# Mutating a nanobody against a phage membrane lipoprotein

The starting design is a 117-residue nanobody, and its target is a membrane lipoprotein from an unclassified Caudoviricetes phage. Every structure and outcome here is inferred from a computer model, not measured.

Target, possibly one domain of the protein: MKTKLLLIAALLSSPTVQADKFTLDSEVCEYYGTLTLLTLEYKKRGLPFDGLMKYMTADNVNVAGYEIYVVAASAYNTNSVYLNGVEIAIDEDVERNVVNHCMIGRTAE

Starting nanobody: QVQLAESGGGLVQPGGSLRLSCSASGGVLRLFNMGWYRQAPGKQRELVASISGGSSNDTNYADSVKGRFTISRDNVEKRVYLEMNNLKPEDTAVYYCNAELFGLEYWGQGTQVTVSS

Structure prediction before any mutation:
């Protein structure tokens, strides 16, 4: 009983730092997944890459501009997404795979 | 690929209510600017309601629907809703769901709403 009560209290009072990091990581990783999908749509429609980059500002998300560029440029110009040095093949599940690989890498930090 | 599908249209009497639903697949709905547009016969498509993407979730409404219509989103279920109350004959139109992000726009097929006695 005391162990369960102490565990419950710990969960309810989880540090704000943990919640902030998990939320930020989720937002970053979801951004990369969506960026990948829409970059592939640009490629499919023959829209110029520079047009996409006009929407890519660090102020809109908590991601580095370099990482944004690498993800988008790799998706646009090759058959793989490169995210933090990891090659992710472009297939029908690429959006989900990008998010999952991103979260795995950021959780291990 | 982002795809949108509307549902919930139909025939309703003046003063009645309907809830339109738009399901989305592909991308993270949270990031998209979402909107409902409508087009009545012989008229241009017009914005009815919008909800911004990201953390702001700012809403905007056409003057003709303020206080009667409410846009909302469920990012977990990837749905956007339009709650329509106190419907009037002039609300009769095809209603379209719209998603926009990074200069790309996506449209659903539309759902008919008819307000008639």
């Amino acid at each position: 009983m005391k162990t369960k009560l102490l565990l419950i209290a710990a969960l309810l009072s989880s540090p704000t730092v943990q919640a902030d990091k998990f939320t930020l990581d989720s937002e970053v990783c979801e951004y990369y997944g969506t960026l990948t999908l829409l970059t592939l749509e640009y490629k499919k429609r023959g829209l110029p890459f520079d047009g996409l980059m006009k929407y890519m500002t660090a102020d809109n998300v908590n991601v580095a501009g370099y990482e944004i560029y690498v993800v988008a440029a790799s998706a646009y110009n090759t058959n793989s997404v490169y995210l933090n040095g990891v090659e992710i093949a472009i297939d029908e599940d690429v959006e989900r795979n990008v998010v999952n690989h991103c979260m795995i890498g950021r959780t291990a930090e | 690929q982002v795809q949108l599908a509307e549902s919930g249209g139909g025939l309703v009497q003046p003063g009645g209510s309907l809830r339109l639903s738009c399901s989305a697949s592909g991308g993270v709905l949270r990031l998209f600017n979402m909107g409902w547009y409508r087009q009545a016969p012989g008229k241009q498509r017009e914005l009815v309601a919008s909800i911004s993407g990201g953390s702001s979730n700012d809403t905007n409404y056409a003057d003709s629907v303020k206080g009667r219509f409410t846009i909302s989103r469920d990012n977990v279920e990837k749905r956007v809703y339009l709650e329509m109350n106190n419907l009037k004959p002039e609300d009769t139109a095809v209603y379209y769901c719209n998603a926009e992000l990074f200069g790309l726009e996506y449209w659903g097929q539309g759902t008919q709403v008819t307000v008639s006695s």

Residues are numbered sequentially along each chain, without an antibody numbering scheme.

The nanobody sits against a mostly helical surface. In CDR3, Phe102 nestles among the target's Tyr31, Leu35, Leu38, Leu52, Tyr55 and Met56, and its backbone hydrogen-bonds to target Tyr42. The binder's Leu101, Leu104 and Tyr106 gather around target Leu38. In CDR1, Leu31 and Phe32 rest on target Thr34, Arg30 forms a salt bridge with target Glu30, and the backbones of Gly27 and Val28 hydrogen-bond to target Glu95 and Thr34, respectively.

Each variant mutates the template, the best design so far, and is compared with it.

## Leucine 104 to tyrosine

With leucine 104 changed to tyrosine, predicted binding comes out far weaker than for the template. This CDR3 leucine lies against the target's Leu38, Glu41 and Tyr42, whereas the variant cannot be placed reliably. A longer, rigid ring may not fit where the branched aliphatic side chain does. Leucine stays.

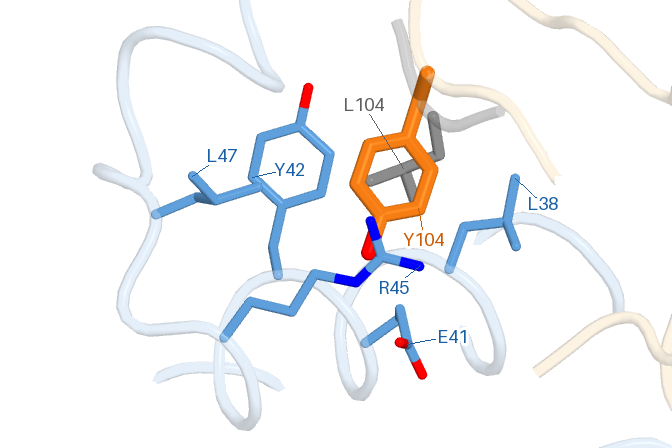
Leucine 104 (old side chain, gray) to tyrosine (new, orange), laid onto the template's pose, with target Leu38, Glu41, Tyr42, Arg45 and Leu47 in blue. The close-ups each come from a single predicted structure, whose polar contacts are dashed; the discussion ignores those that don't recur across predictions.

## Phenylalanine 32 to methionine, leucine 104 to tryptophan

The variant combining phenylalanine 32 to methionine with leucine 104 to tryptophan is expected to bind far worse, and is dropped. The original Phe32, in CDR1, covers the target's Thr34 and Leu38. No dependable pose emerges for the variant. Extra bulk at 104 is a plausible cause, but the mutations cannot be judged separately.

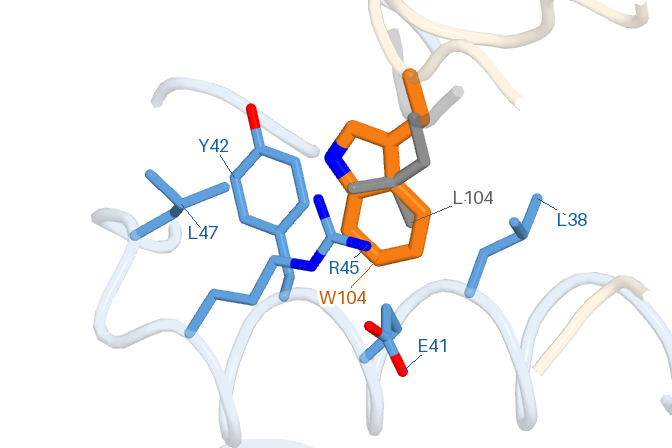
Leucine 104 to tryptophan, with target Leu38, Glu41, Tyr42, Arg45 and Leu47.

## Phenylalanine 32 to tryptophan, leucine 104 to arginine

Given phenylalanine 32 to tryptophan and leucine 104 to arginine, the nanobody is predicted to bind much less readily. Its placement is again uncertain, and the template stands. Both original side chains touch target Leu38, and either a larger ring or a positive charge could disturb that nonpolar contact.

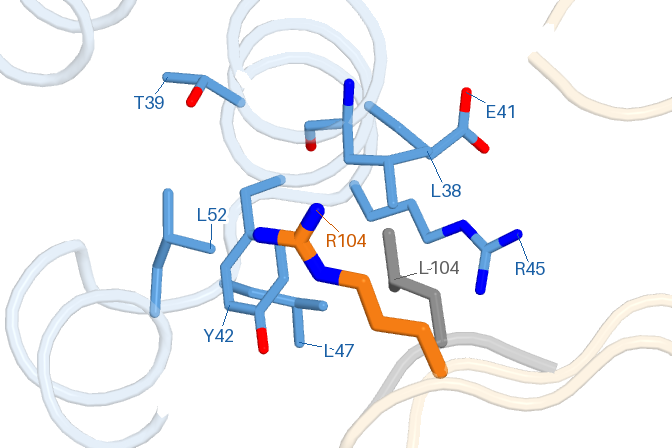
Leucine 104 to arginine, laid onto the template's pose, with target Leu38, Thr39, Glu41, Tyr42, Arg45, Leu47 and Leu52.

## Glycine 27 to phenylalanine, phenylalanine 102 to isoleucine

With glycine 27 to phenylalanine and phenylalanine 102 to isoleucine, computed binding is far weaker. The model finds no convincing arrangement, and neither mutation is kept. Isoleucine may underfill the hydrophobic pocket that holds Phe102, or a ring at 27 may crowd the backbone's approach to target Glu95.

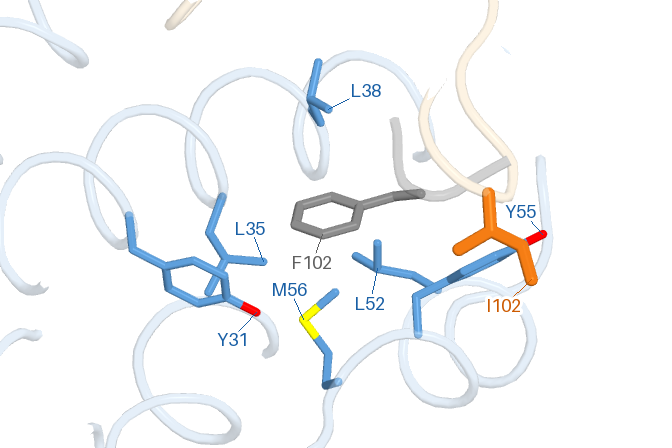
Phenylalanine 102 to isoleucine, laid onto the template's pose, with target Tyr31, Leu35, Leu38, Leu52, Tyr55 and Met56.

## Serine 55 to arginine, leucine 101 to lysine

The variant with serine 55 to arginine and leucine 101 to lysine is predicted to bind better. Lys101 preserves the leucine's contact with target Leu38 and adds a salt bridge to target Asp59, a dual role that suits a hydrocarbon stem with a charged tip. In CDR2, Arg55 grazes target Glu27, where serine had no lasting contact.

Positive charge near acidic residues probably helps, though neither mutation can claim the gain alone. Both enter the template.

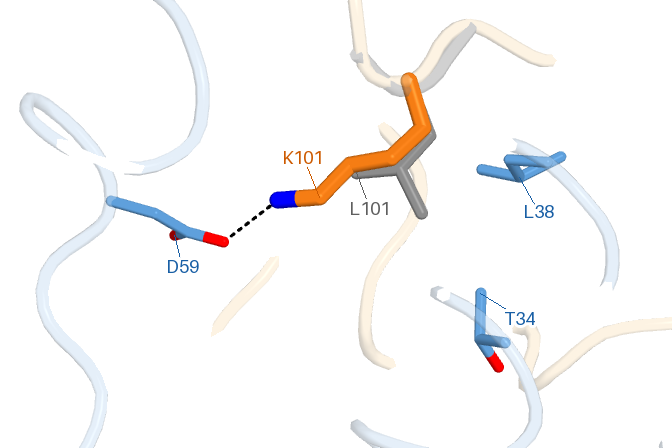
Leucine 101 to lysine, with target Thr34, Leu38 and Asp59.

## Phenylalanine 32 to tyrosine

Carrying phenylalanine 32 to tyrosine, the nanobody is expected to bind much as before. The ring still covers the target's Thr34 and Leu38, so the hydroxyl seems tolerated, although the backbone hydrogen bonds from binder Gly27 and Val28 disappear. The template keeps phenylalanine.

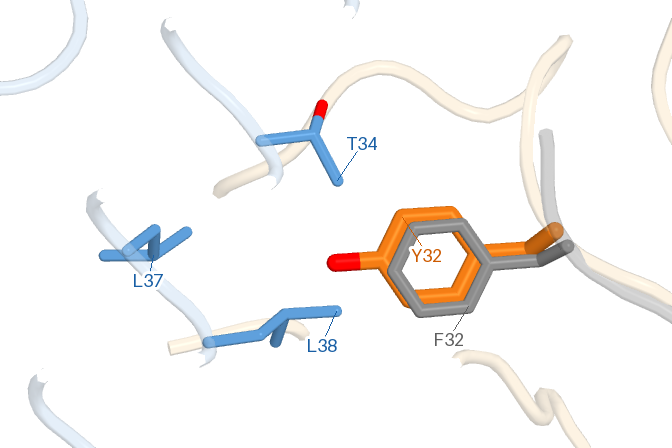
Phenylalanine 32 to tyrosine, with target Thr34, Leu37 and Leu38.

## Glycine 27 to alanine, leucine 104 to methionine

With glycine 27 to alanine and leucine 104 to methionine, modelled binding comes out weaker. Methionine meets the same target residues as the template's leucine: Leu38, Glu41, Tyr42 and Arg45. Ala27 loses glycine's hydrogen bond, only brushing the target's Leu37 and Glu95.

Nearby, binder Val28 switches its backbone bond from target Thr34 to Glu95, binder Leu31 leaves Thr34, and binder Arg30 and Arg55 gain contact with target Glu27. Either this CDR1 rearrangement or methionine's flexibility could be the cost. Both mutations are discarded.

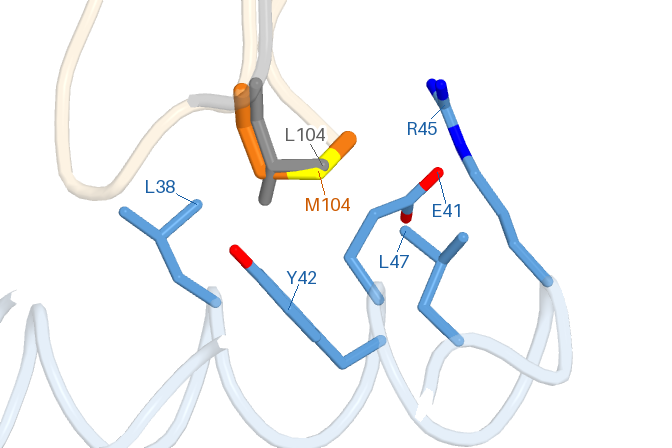
Leucine 104 to methionine, with target Leu38, Glu41, Tyr42, Arg45 and Leu47.

## Glycine 103 to serine

The glycine 103 to serine variant is predicted to bind about equally well. Serine turns a glancing CDR3 contact with target Tyr55 into a hydrogen bond, while binder Phe102 loses touch with target Tyr31. The effects may cancel, and glycine remains.

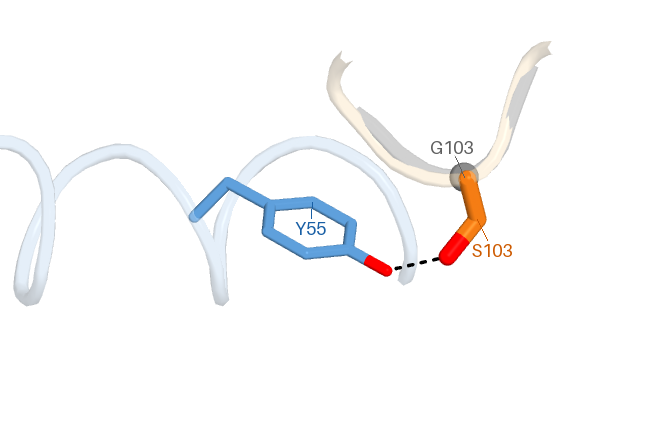
Glycine 103 to serine, with target Tyr55.

## Asparagine 57 to glycine

After asparagine 57 becomes glycine, the nanobody is expected to bind as before. Neither residue at this CDR2 position engages the target consistently, which likely explains the indifference. The template is unchanged.

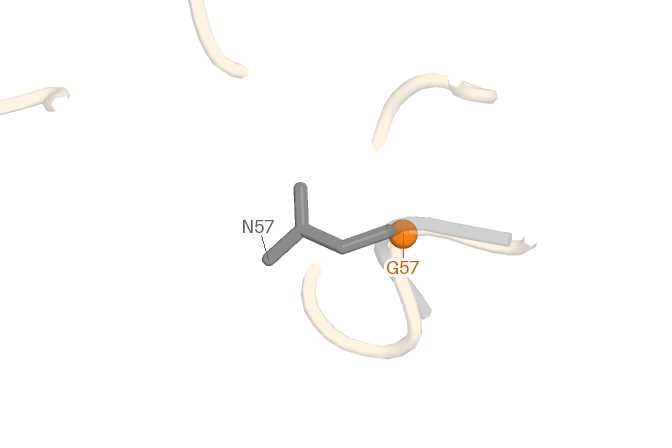
Asparagine 57 to glycine, with no target residue close enough to draw.

## Lysine 101 to proline

With lysine 101 changed to proline, predicted binding is far weaker. Proline still touches target Leu38 but cannot form the salt bridge to Asp59. The pose shifts, pulling binder Phe102 off the target's Tyr31 and Met56, and binder Tyr106 off Leu38. Proline's constrained backbone may distort CDR3, so the loss need not reflect charge alone. Lysine stays.

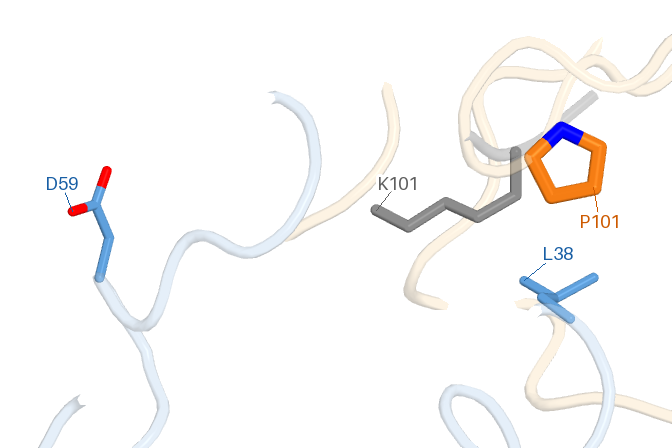
Lysine 101 to proline, with target Leu38 and Asp59.

## Glycine 103 to tyrosine

The glycine 103 to tyrosine variant binds far worse in the model, and is set aside. Where glycine skims target Tyr55, the ring lies against the target's Arg45 and Leu47. The nanobody moves, breaking its Arg30 salt bridge and separating Phe102 from the target's Tyr31 and Leu35. Since serine is tolerated here, size is the likely problem.

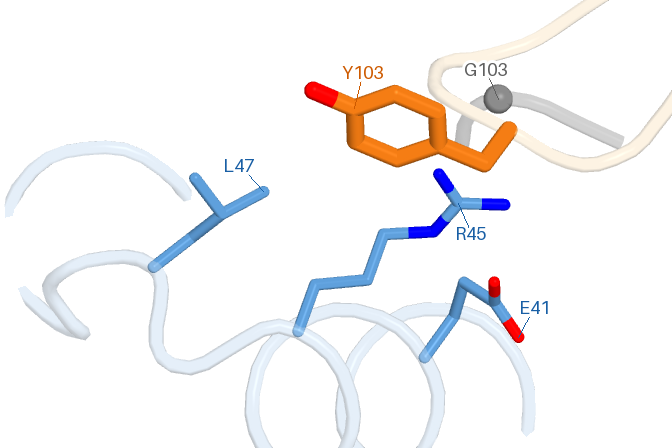
Glycine 103 to tyrosine, with the template laid onto the new pose, beside target Glu41, Arg45 and Leu47.

## Tyrosine 106 to asparagine

Bearing tyrosine 106 to asparagine, the nanobody is predicted to bind less readily. The CDR3 tyrosine leans on target Leu38, while the short, polar asparagine makes no persistent contact. The ring probably helps bury that leucine, and it is retained.

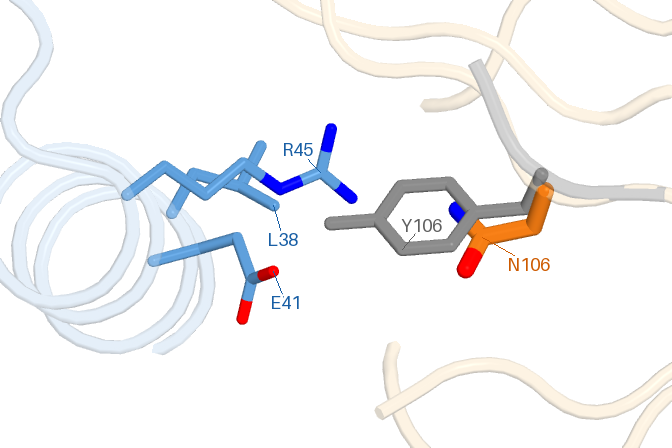
Tyrosine 106 to asparagine, with target Leu38, Glu41 and Arg45.

## Phenylalanine 102 to methionine

With phenylalanine 102 changed to methionine, computed binding comes out weaker. Methionine keeps the backbone hydrogen bond to target Tyr42 and most of the pocket contacts, but misses target Met56. A broad, rigid ring appears to fill this space better than a slender, flexible chain. Phenylalanine stays.

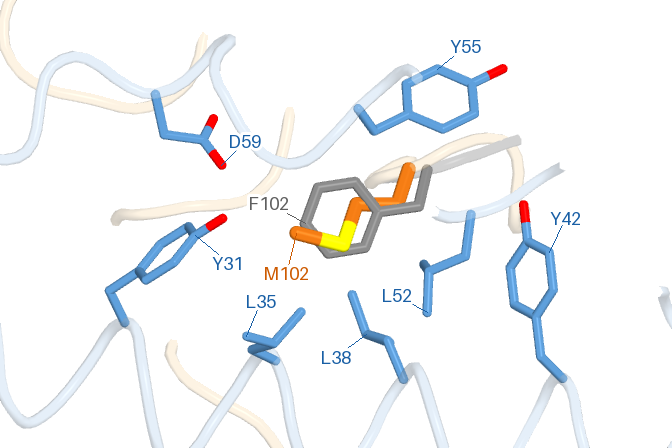
Phenylalanine 102 to methionine, with target Tyr31, Leu35, Leu38, Tyr42, Leu52, Tyr55 and Asp59.

## Valine 28 to alanine

The valine 28 to alanine variant is expected to bind better, and becomes the template. Alanine keeps valine's contact with target Glu30 and its backbone hydrogen bond to target Thr34. Binder Arg30 also gains a hydrogen bond to the backbone of target Glu27. The smaller side chain may let CDR1 settle more comfortably against the helix.

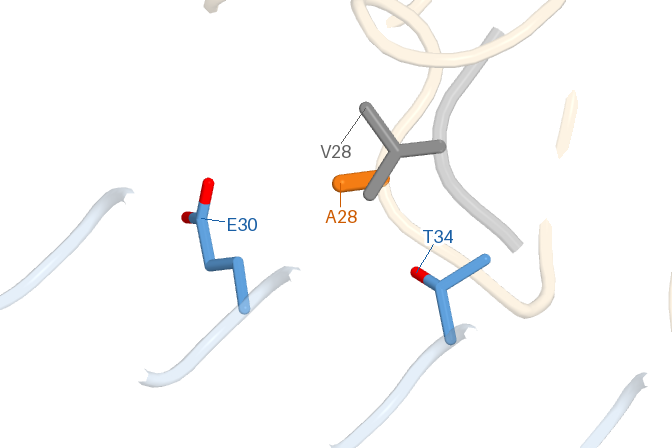
Valine 28 to alanine, with target Glu30 and Thr34.

## Aspartate 58 to glutamate

With aspartate 58 swapped for glutamate, the nanobody is predicted to bind as before. The mutation lengthens a CDR2 side chain without altering its charge, and neither version holds on to the target. Aspartate remains.

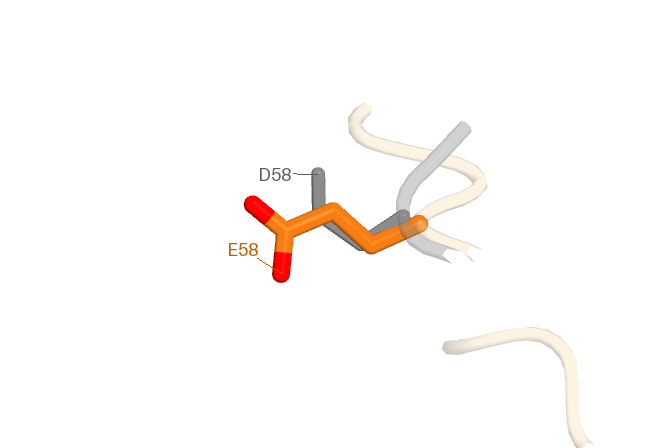
Aspartate 58 to glutamate, with no target residue close enough to draw.

## Arginine 30 to glycine

With arginine 30 changed to glycine, modelled binding about equals the template's. Yet glycine gives up the salt bridge to target Glu30, along with the packing and hydrogen bond at target Glu27. Exposed polar contacts compete with water and may be worth little overall. This also suggests that Arg30's new hydrogen bond does not explain the gain from Ala28. Arginine is kept.

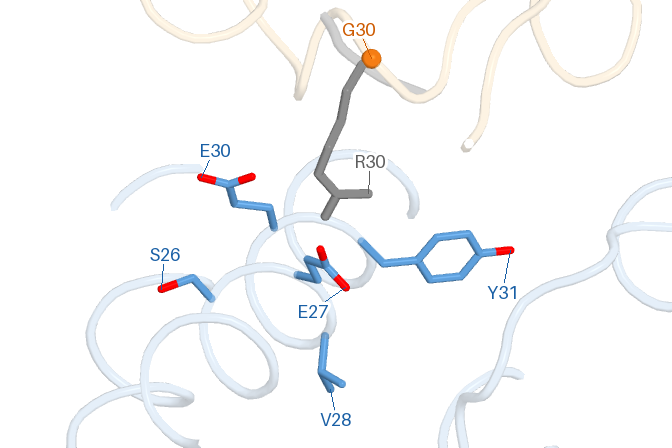
Arginine 30 to glycine, with target Ser26, Glu27, Val28, Glu30 and Tyr31.

## Phenylalanine 102 to valine, tyrosine 106 to leucine

The variant pairing phenylalanine 102 to valine with tyrosine 106 to leucine is predicted to bind far worse. It has no trustworthy pose and is dropped. Both rings normally touch target Leu38, and replacing either alone has already proved costly, though with different residues. Valine may leave much of the pocket empty, but its share of the loss is unknown.

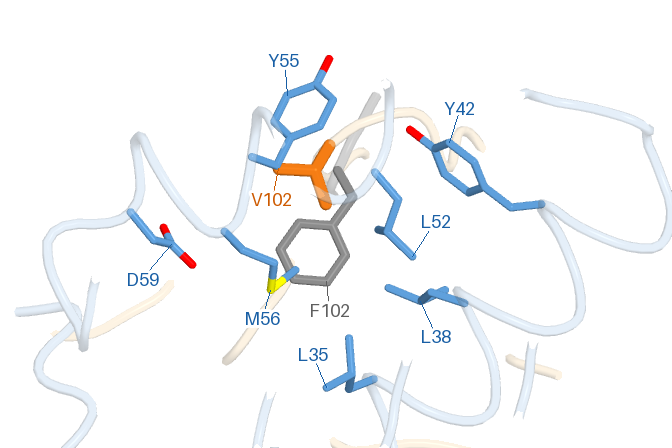
Phenylalanine 102 to valine, laid onto the template's pose, with target Leu35, Leu38, Tyr42, Leu52, Tyr55, Met56 and Asp59.

## Glycine 54 to threonine

Once glycine 54 becomes threonine, the nanobody is expected to bind much as before. This CDR2 position forms no regular target contact with either residue, so the added side chain seemingly has little to offer. Glycine stays.

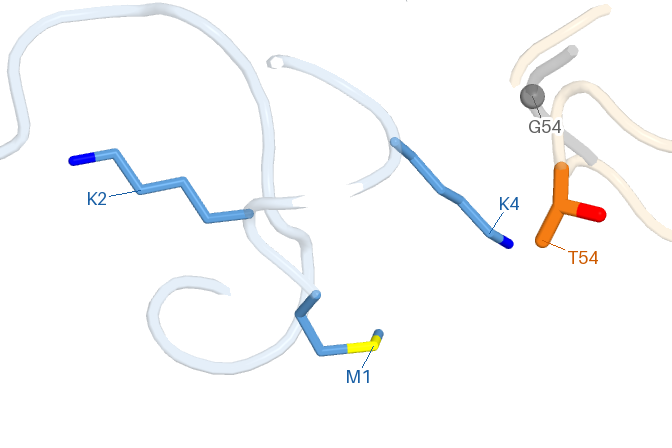
Glycine 54 to threonine, with target Met1, Lys2 and Lys4.

## Methionine 34 to valine

With methionine 34 changed to valine, predicted binding comes out stronger, and the mutation is kept. Neither side chain at this CDR1 position has a lasting contact with the target, but the binder's framework Lys78 gains a salt bridge to target Glu30. Valine might alter how the loop is supported from within the nanobody. The local contacts do not explain the gain.

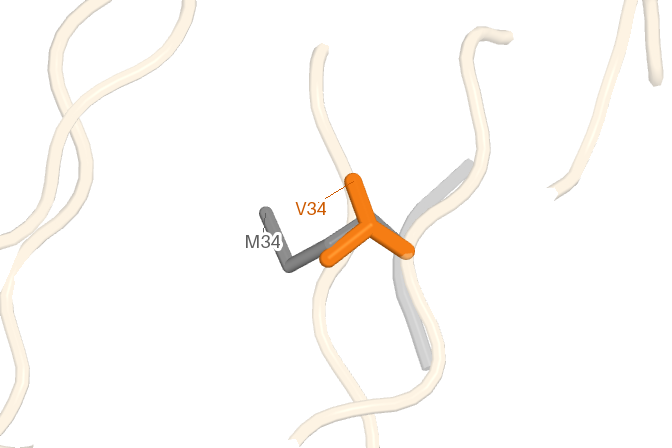
Methionine 34 to valine, with no target residue close enough to draw.

## The resulting design

The best design overall carries valine 28 to alanine, methionine 34 to valine, serine 55 to arginine and leucine 101 to lysine. It is predicted to bind far better than the starting nanobody, with a confidently modelled interface in which Arg55 now forms a salt bridge with target Glu27.

Final nanobody: QVQLAESGGGLVQPGGSLRLSCSASGGALRLFNVGWYRQAPGKQRELVASISGGRSNDTNYADSVKGRFTISRDNVEKRVYLEMNNLKPEDTAVYYCNAEKFGLEYWGQGTQVTVSS

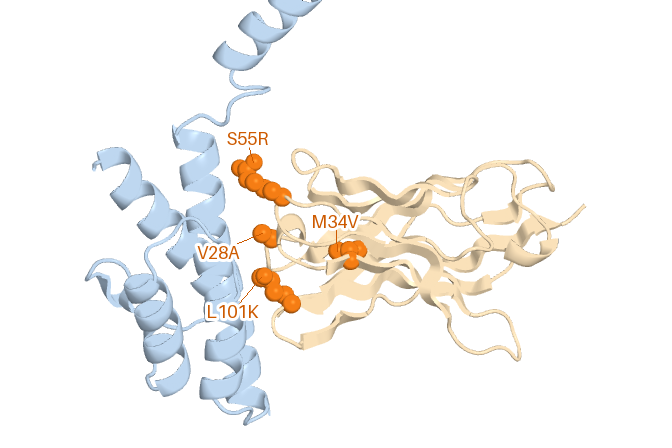
The whole final complex, with the target pale blue, the binder pale orange and the side chains that differ from the start as orange spheres.

## What this target wants from a binder

The predictions favor close hydrophobic packing around target Leu38 and in the adjoining pocket lined by Leu35, Leu52, Tyr55 and Met56. On the binder, that means phenylalanine at 102 to fill the pocket, leucine at 104, tyrosine at 106, and phenylalanine or tyrosine at 32.

Around this core, they favor positive charges facing acidic residues: binder Lys101 toward target Asp59 and binder Arg55 toward target Glu27, a pair whose benefit is only seen jointly. Not every salt bridge matters, since binder Arg30 appears dispensable. In CDR1, the model prefers alanine at 28 and, probably indirectly, valine at 34. Glycine is the cautious choice at 27, where replacements are only tried alongside other mutations.

The predictions argue against proline at 101, a bulky ring at 103 or 104, and giving up the rings at 102 or 106. The substitutions tried at binder positions 54, 57 and 58, which lack lasting target contacts, make little computed difference.